Q: What is the starting design, and how does it sit on its target?

A: It is an 82-residue helical minibinder against a ribbon-helix-helix domain-containing protein from Alphaproteobacteria. All structures and outcomes here are computed predictions about the interface, not measurements.

Target: MSSPADQPGAGSVSSLLARLGQDRDRLAPRKRSVRIRGHATSFSLEEPFWQALRRLAAAEGLSLAELVARVDEARGPLNLSAALRVVVLWAQAGLSPTADPDFREPTGGHRR

Starting binder: SVRELLRRFYSRLARLIVKLSSSSSSSSTEELLSDLVRLARIADRYLEEVRSSGEGSEKAEEVILILLATVLAVYDEIKSRS

The two are predicted to dock like this:
Amino acid sequence: MSSPADQPGAGSVSSLLARLGQDRDRLAPRKRSVRIRGHATSFSLEEPFWQALRRLAAAEGLSLAELVARVDEARGPLNLSAALRVVVLWAQAGLSPTADPDFREPTGGHRR
Amino acid sequence: SVRELLRRFYSRLARLIVKLSSSSSSSSTEELLSDLVRLARIADRYLEEVRSSGEGSEKAEEVILILLATVLAVYDEIKSRS
């Protein structure tokens, strides 16, 4: 295997590409499930989204199952995994709900 | 600002995930790759500003991992089109 020896901007894009090989198992979608009222609900999330989802539930004072249930009810045509990723990202973008109507509506077109 | 770069990163990423999940999406391979490049540039600017401020940030690690997970998801989508 030949290595790309010297790379300009070693602390930039090339560093990100090196991480793909190192963190590959953490970056693949993995099956997750929660129990909602006695029923198992399954979805597929990559580890960083999964950890962000758990953090979001804790920040909202909700169990993970309760957060997933609310997203599942509100998601409309998006599949559950995509809806969970989007909700996590909207929460991380925090500044958008006051200026961006796409983030404000809990049921009108976007989650929460 | 660091805050604005992070907001832009997450907002654009959410839009890309909707594109990847929609069966009626009109996104071309070129458009998906262009979206990825733009996301990577925003992330790069954010990480540079975090590094130059001297702040250790858990957000920086999260941004890296989310970007890389998205790269793999786009790659899988493009590969599935062939």

On the binder's first helix, R7, Y10, L13 and A14 cover the target patch formed by L89, Q92 and A93, while I17 reaches target F49, A82, R85 and V86. Its third helix lays I64, L65, I66, L68, A69 and L72 across a surface that includes target L16, L20, L27, P48 and F49. Each step is compared with the parent sequence, meaning the best design so far.

Q: Binder Y10 rests against target L89, Q92 and A93, and binder L68 against target L16, R19, L20 and L27. Is Y10->E/L68->I a good or bad idea for binding?

A: A bad idea: predicted binding drops sharply, and no reliable bound arrangement emerges. Glutamate puts a charge where a ring covered a largely nonpolar patch, and isoleucine branches closer to the backbone than leucine. Either could hurt, and this step cannot separate them.

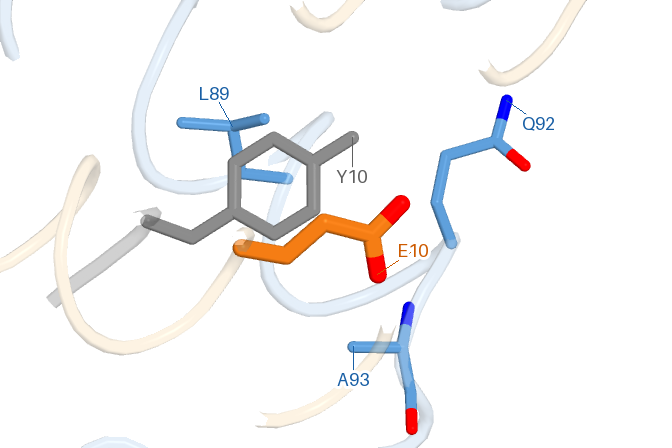
Y10->E near target L89, Q92 and A93, with the old side chain gray, the new one orange and target residues blue. Throughout, dashed lines are the polar contacts of just the one model drawn; some don't hold up in repeat predictions, and the text doesn't count them.

Q: Binder A69, on the third helix, touches target E46. Assume A69->F is introduced. Is binding predicted to drop?

A: Yes, it is. The ring keeps E46 and also reaches target F49 and R85, so added contact does not guarantee a better fit. The likely trouble is limited room where the helix lies close to the target.

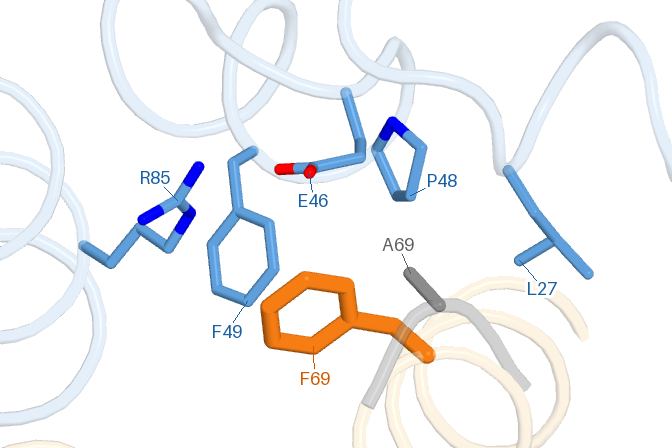
A69->F with target L27, E46, P48, F49 and R85.

Q: Does A69->L, replacing that same methyl group beside target E46, strengthen the binder's hold?

A: No, predicted binding gets much weaker. Leucine meets target L27, E46, P48 and F49, but the binder shifts and its L72 loses target L27. The side chain seems to be accommodated at the expense of the helix's seating.

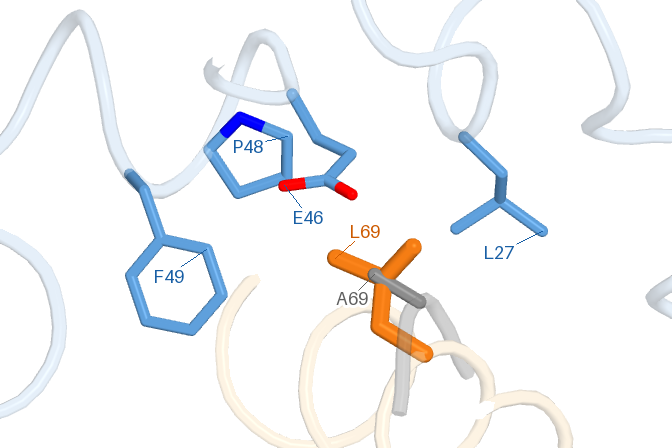
A69->L with target L27, E46, P48 and F49.

Q: Binder L65 contacts target D23, R26, L27 and P48, and its neighbor I66 contacts target P48 and F49. Would L65->I/I66->L bind less well than the parent sequence?

A: Yes, far less well by prediction, with no dependable placement on the target. These substitutions preserve size and hydrophobicity while moving the branch points. That suggests shape matters here, though neither can be blamed individually.

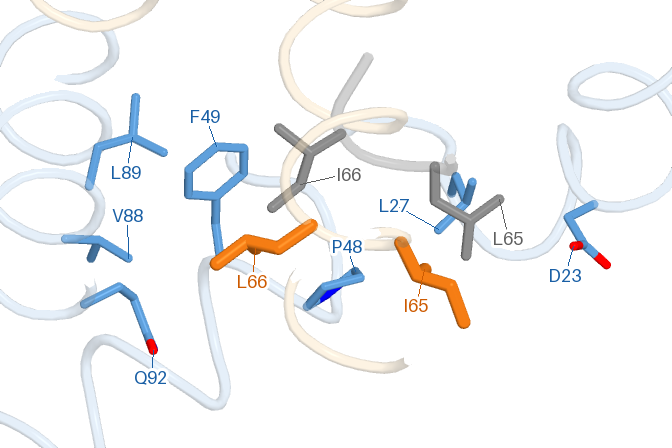
L65->I/I66->L with target D23, L27, P48, F49, V88, L89 and Q92.

Q: Binder L47, on the second helix, only grazes target L16. Which binds more tightly, the L47->V variant or the parent sequence?

A: The variant is predicted to, so it becomes the parent sequence. Valine makes no lasting target contact, and binder I64 loses its contact with target R19. The contacts don't explain the gain; the smaller side chain may help the binder's own helices settle.

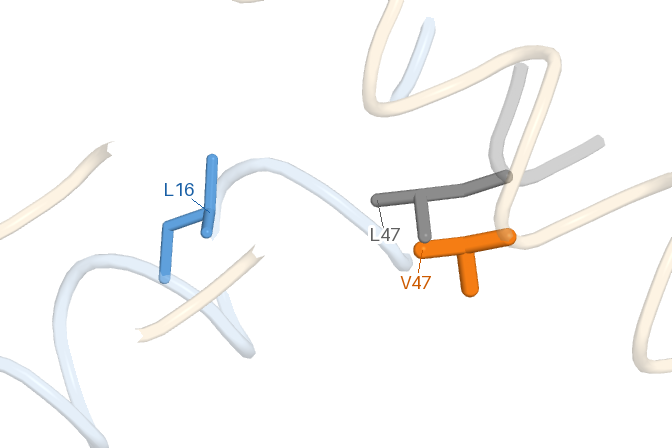
L47->V near target L16.

Q: Binder S21, on the first helix, brushes target L78, N79 and A82, while D44, on the second, touches and hydrogen-bonds to target S12. Is S21->D/D44->E a gain, a loss or a wash?

A: A predicted gain, and both substitutions carry forward. D21 sits firmly against L78, N79 and A82 and hydrogen-bonds to the backbone of N79, while E44 has no consistent partner on the target. A short carboxylate is well suited to accepting a hydrogen bond from an exposed loop backbone. That makes D21 a plausible source of the gain, but its effect is not isolated.

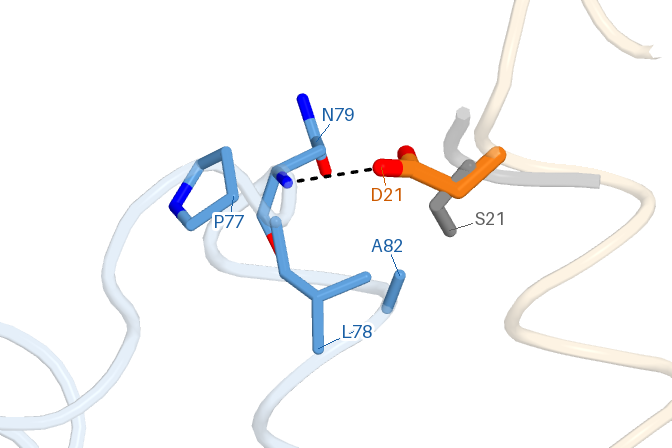
S21->D with target P77, L78, N79 and A82.

Q: Binder A14 lies against target L89. Is A14->Q a good or bad idea?

A: A bad one. Predicted affinity falls steeply, and the complex has no trustworthy arrangement. Alanine probably lets the first helix approach this nonpolar surface closely, whereas glutamine needs both space and partners for its amide.

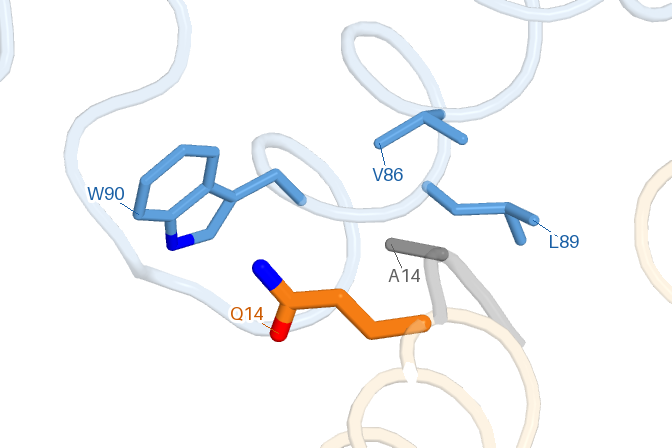
A14->Q with target V86, L89 and W90.

Q: Binder E61, on the third helix, forms a salt bridge with target R19. With E61->F, is binding predicted to drop?

A: Yes. The salt bridge disappears, and the ring only skims target D23 and R26. Binder L65 also loses target D23 and P48, and binder L68 loses target L16. This charged edge appears to reward a complementary charge more than hydrophobic bulk.

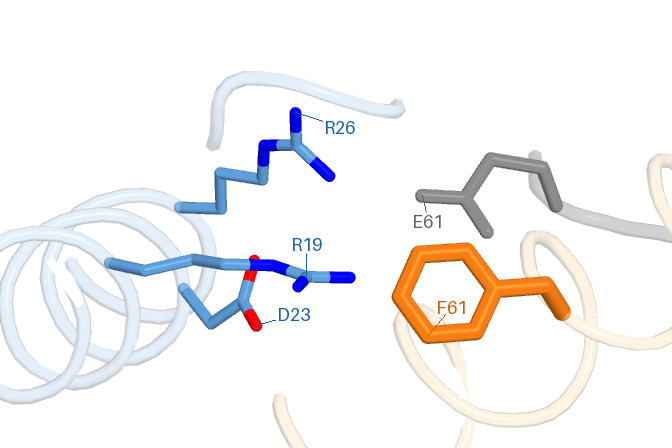
E61->F with target R19, D23 and R26.

Q: Binder A69 still touches target E46. Does A69->L strengthen the hold in the current parent sequence?

A: No, predicted binding is again much weaker, and this time no convincing bound position emerges. The substitutions adopted elsewhere apparently make no room for leucine.

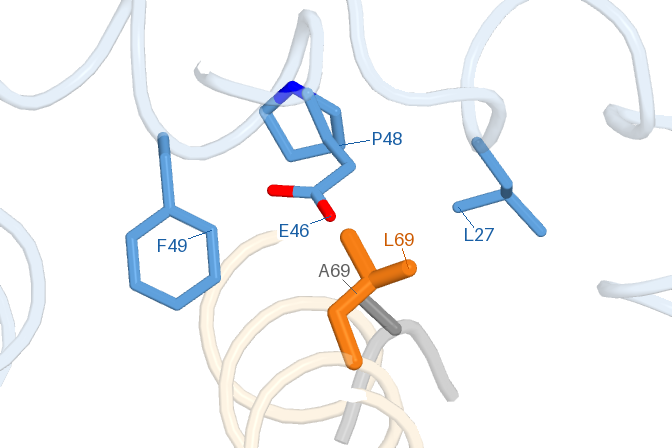
A69->L in the updated parent sequence, with target L27, E46, P48 and F49.

Q: In this parent sequence, binder E62 forms a salt bridge with target R55, and binder L72 rests on target L20 and L27. Would E62->V/L72->F bind less well?

A: Yes, it is predicted to. V62 gives up the salt bridge and makes only glancing contact with target Q92, while F72 meets the same partners as leucine. Binder K59 moves away from the like-charged target R55 but loses its hydrogen bond to Q92, and binder L65 loses target D23. The missing charge pair is a reasonable suspect, although the larger ring could contribute.

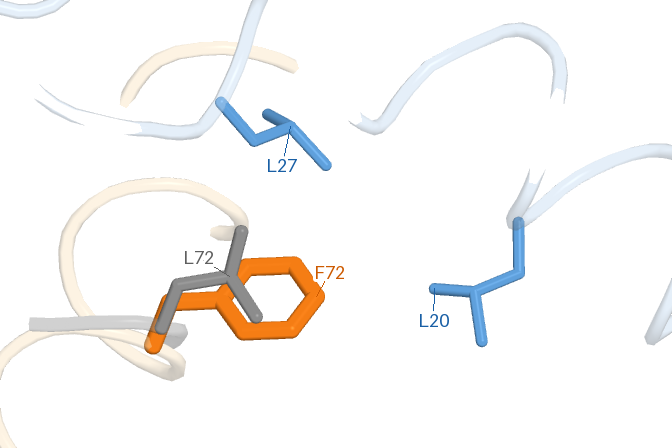
L72->F with target L20 and L27.

Q: Binder Y10 spans target L89, Q92 and A93. Which holds more tightly, Y10->T or the parent sequence?

A: The parent sequence, by a wide predicted margin. Threonine retains only L89. Binder K59 again loses its hydrogen bond to target Q92, along with its proximity to R55. A short side chain seems unable to cover the patch that the ring spans.

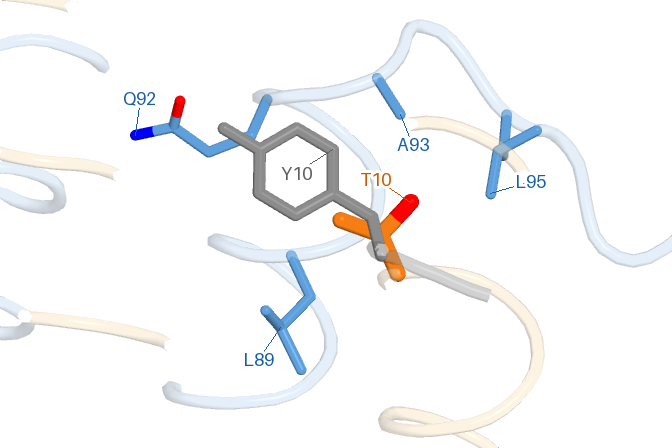
Y10->T with target L89, Q92, A93 and L95.

Q: Binder A73, on the third helix, has no persistent contact with the target. A73->I: gain, loss or wash?

A: A gain in predicted binding, and it joins the parent sequence. Isoleucine reaches target E46 and R85, whose side chains offer nonpolar carbon stretches despite their charged tips. It likely fills space that alanine leaves empty. Elsewhere, binder V18 trades target L78 for V86, binder I17 loses target F49, and binder K59 no longer sits near target R55, which may ease repulsion.

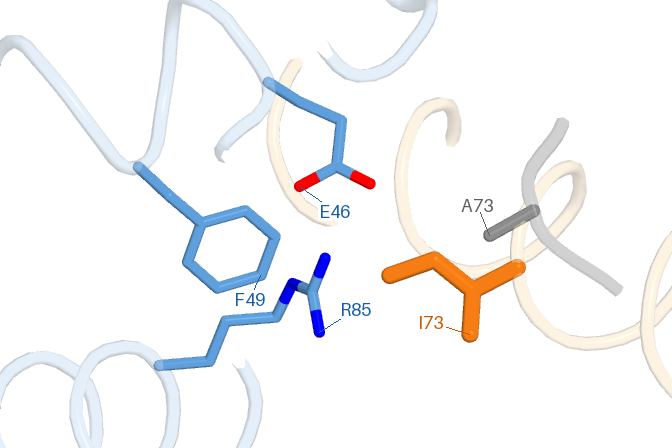
A73->I with target E46, F49 and R85.

Q: Binder I66 now leans on target F49. Is I66->V a good or bad idea?

A: Neither, really. Predicted binding holds steady, and the parent sequence keeps isoleucine. Valine still touches F49, and binder L65 picks up target D23. Both residues branch next to the backbone, and isoleucine's extra carbon appears dispensable.

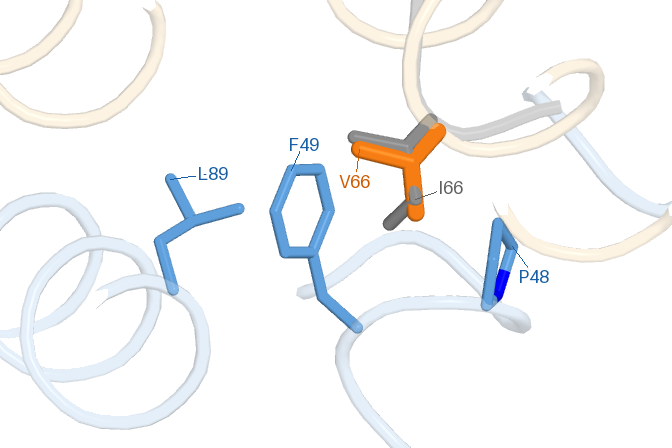
I66->V with target P48, F49 and L89.

Q: Binder A69 now touches target E46 and F49. Assume A69->N is introduced. Is binding predicted to drop?

A: Yes, and by a lot. Asparagine stays against E46 and hydrogen-bonds both to it and to the backbone of target L27. However, the F49 contact goes, binder I73 loses target E46, and binder V18 loses target V86. Aromatic, aliphatic and polar replacements all fare worse than alanine, which points to a cramped site. Size alone doesn't set the penalty, though, since phenylalanine costs the least.

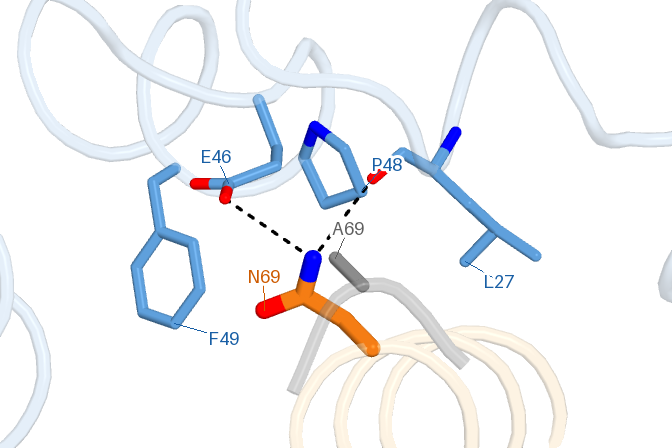
A69->N with target L27, E46, P48 and F49.

Q: Does Y10->F, which removes the hydroxyl from the binder ring lying over target L89, Q92 and A93, strengthen the hold?

A: No, predicted binding stays roughly where it is, and tyrosine remains. Phenylalanine keeps the same partners, and binder K59 gains a hydrogen bond to target Q92. Set beside the threonine result, this suggests that the ring does the work and the hydroxyl is optional.

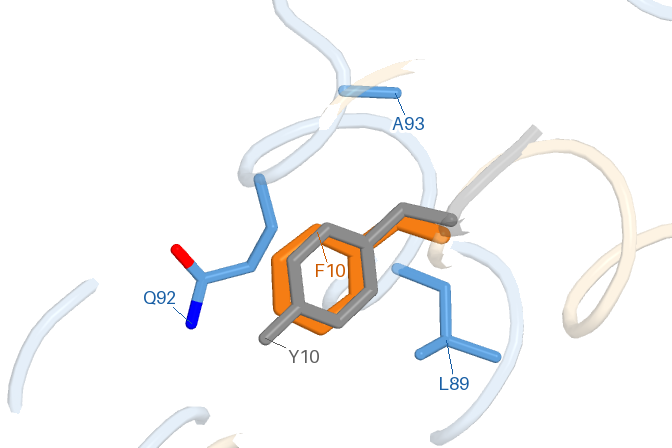
Y10->F with target L89, Q92 and A93.

Q: Binder Y10 covers that same patch, and binder I17 contacts target A82, R85 and V86. Would Y10->I/I17->V bind less well than the parent sequence?

A: Yes, much less well in the prediction. The binder shifts, I10 keeps only L89, and V17 is left just brushing target T107. Binder R7 loses target A93, and binder L13 and A14 lose target L89. New contacts from binder L6 to target Q92 and A93, and from binder E62 to target Q51, do not compensate. Losing the ring fits the earlier pattern, but shortening I17 may also help unseat the helix.

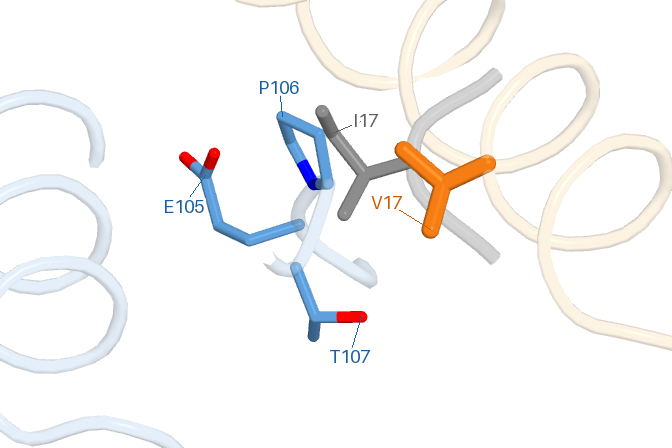
I17->V with target E105, P106 and T107, with the old binder laid onto the new pose.

Q: Which design comes out best overall?

A: The one carrying S21->D/D44->E/L47->V/A73->I. It is predicted to bind far better than the starting design, and its interface is modelled with confidence.

Final binder: SVRELLRRFYSRLARLIVKLDSSSSSSSTEELLSDLVRLARIAERYVEEVRSSGEGSEKAEEVILILLATVLIVYDEIKSRS

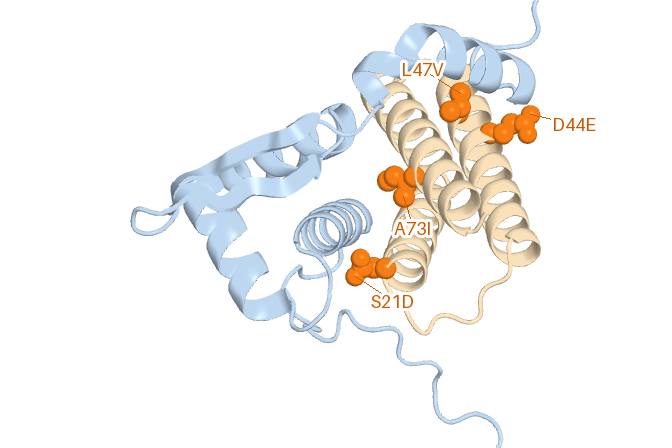
The final complex, with the target pale blue, the binder pale orange and the side chains that differ from the start as orange spheres.

Q: What does this target want from a binder?

A: The predictions favor two closely fitted, mostly hydrophobic helices with polar contacts at their edges. On the binder's first helix, they favor an aromatic ring at position 10 over target L89, Q92 and A93, and a small alanine at 14 against L89. Binder L13, I17 and V18 extend that surface, and D21, adopted together with E44, hydrogen-bonds to the target's N79 backbone. On the second helix, valine is preferred to leucine at 47, for reasons the contacts leave unclear.

On the third helix, the best design keeps leucines at 65, 68 and 72 around target L27, though these are only varied in paired substitutions. Isoleucine or valine suits 66 against target F49, alanine suits 69, and isoleucine at 73 reaches target E46 and R85. Glutamates at 61 and 62 complement target R19 and R55.

The predictions argue against enlarging 14 or 69, removing the ring at 10, or trading the edge salt bridges for hydrophobic side chains. Added bulk is favored where it appears to fill a gap without displacing the helix.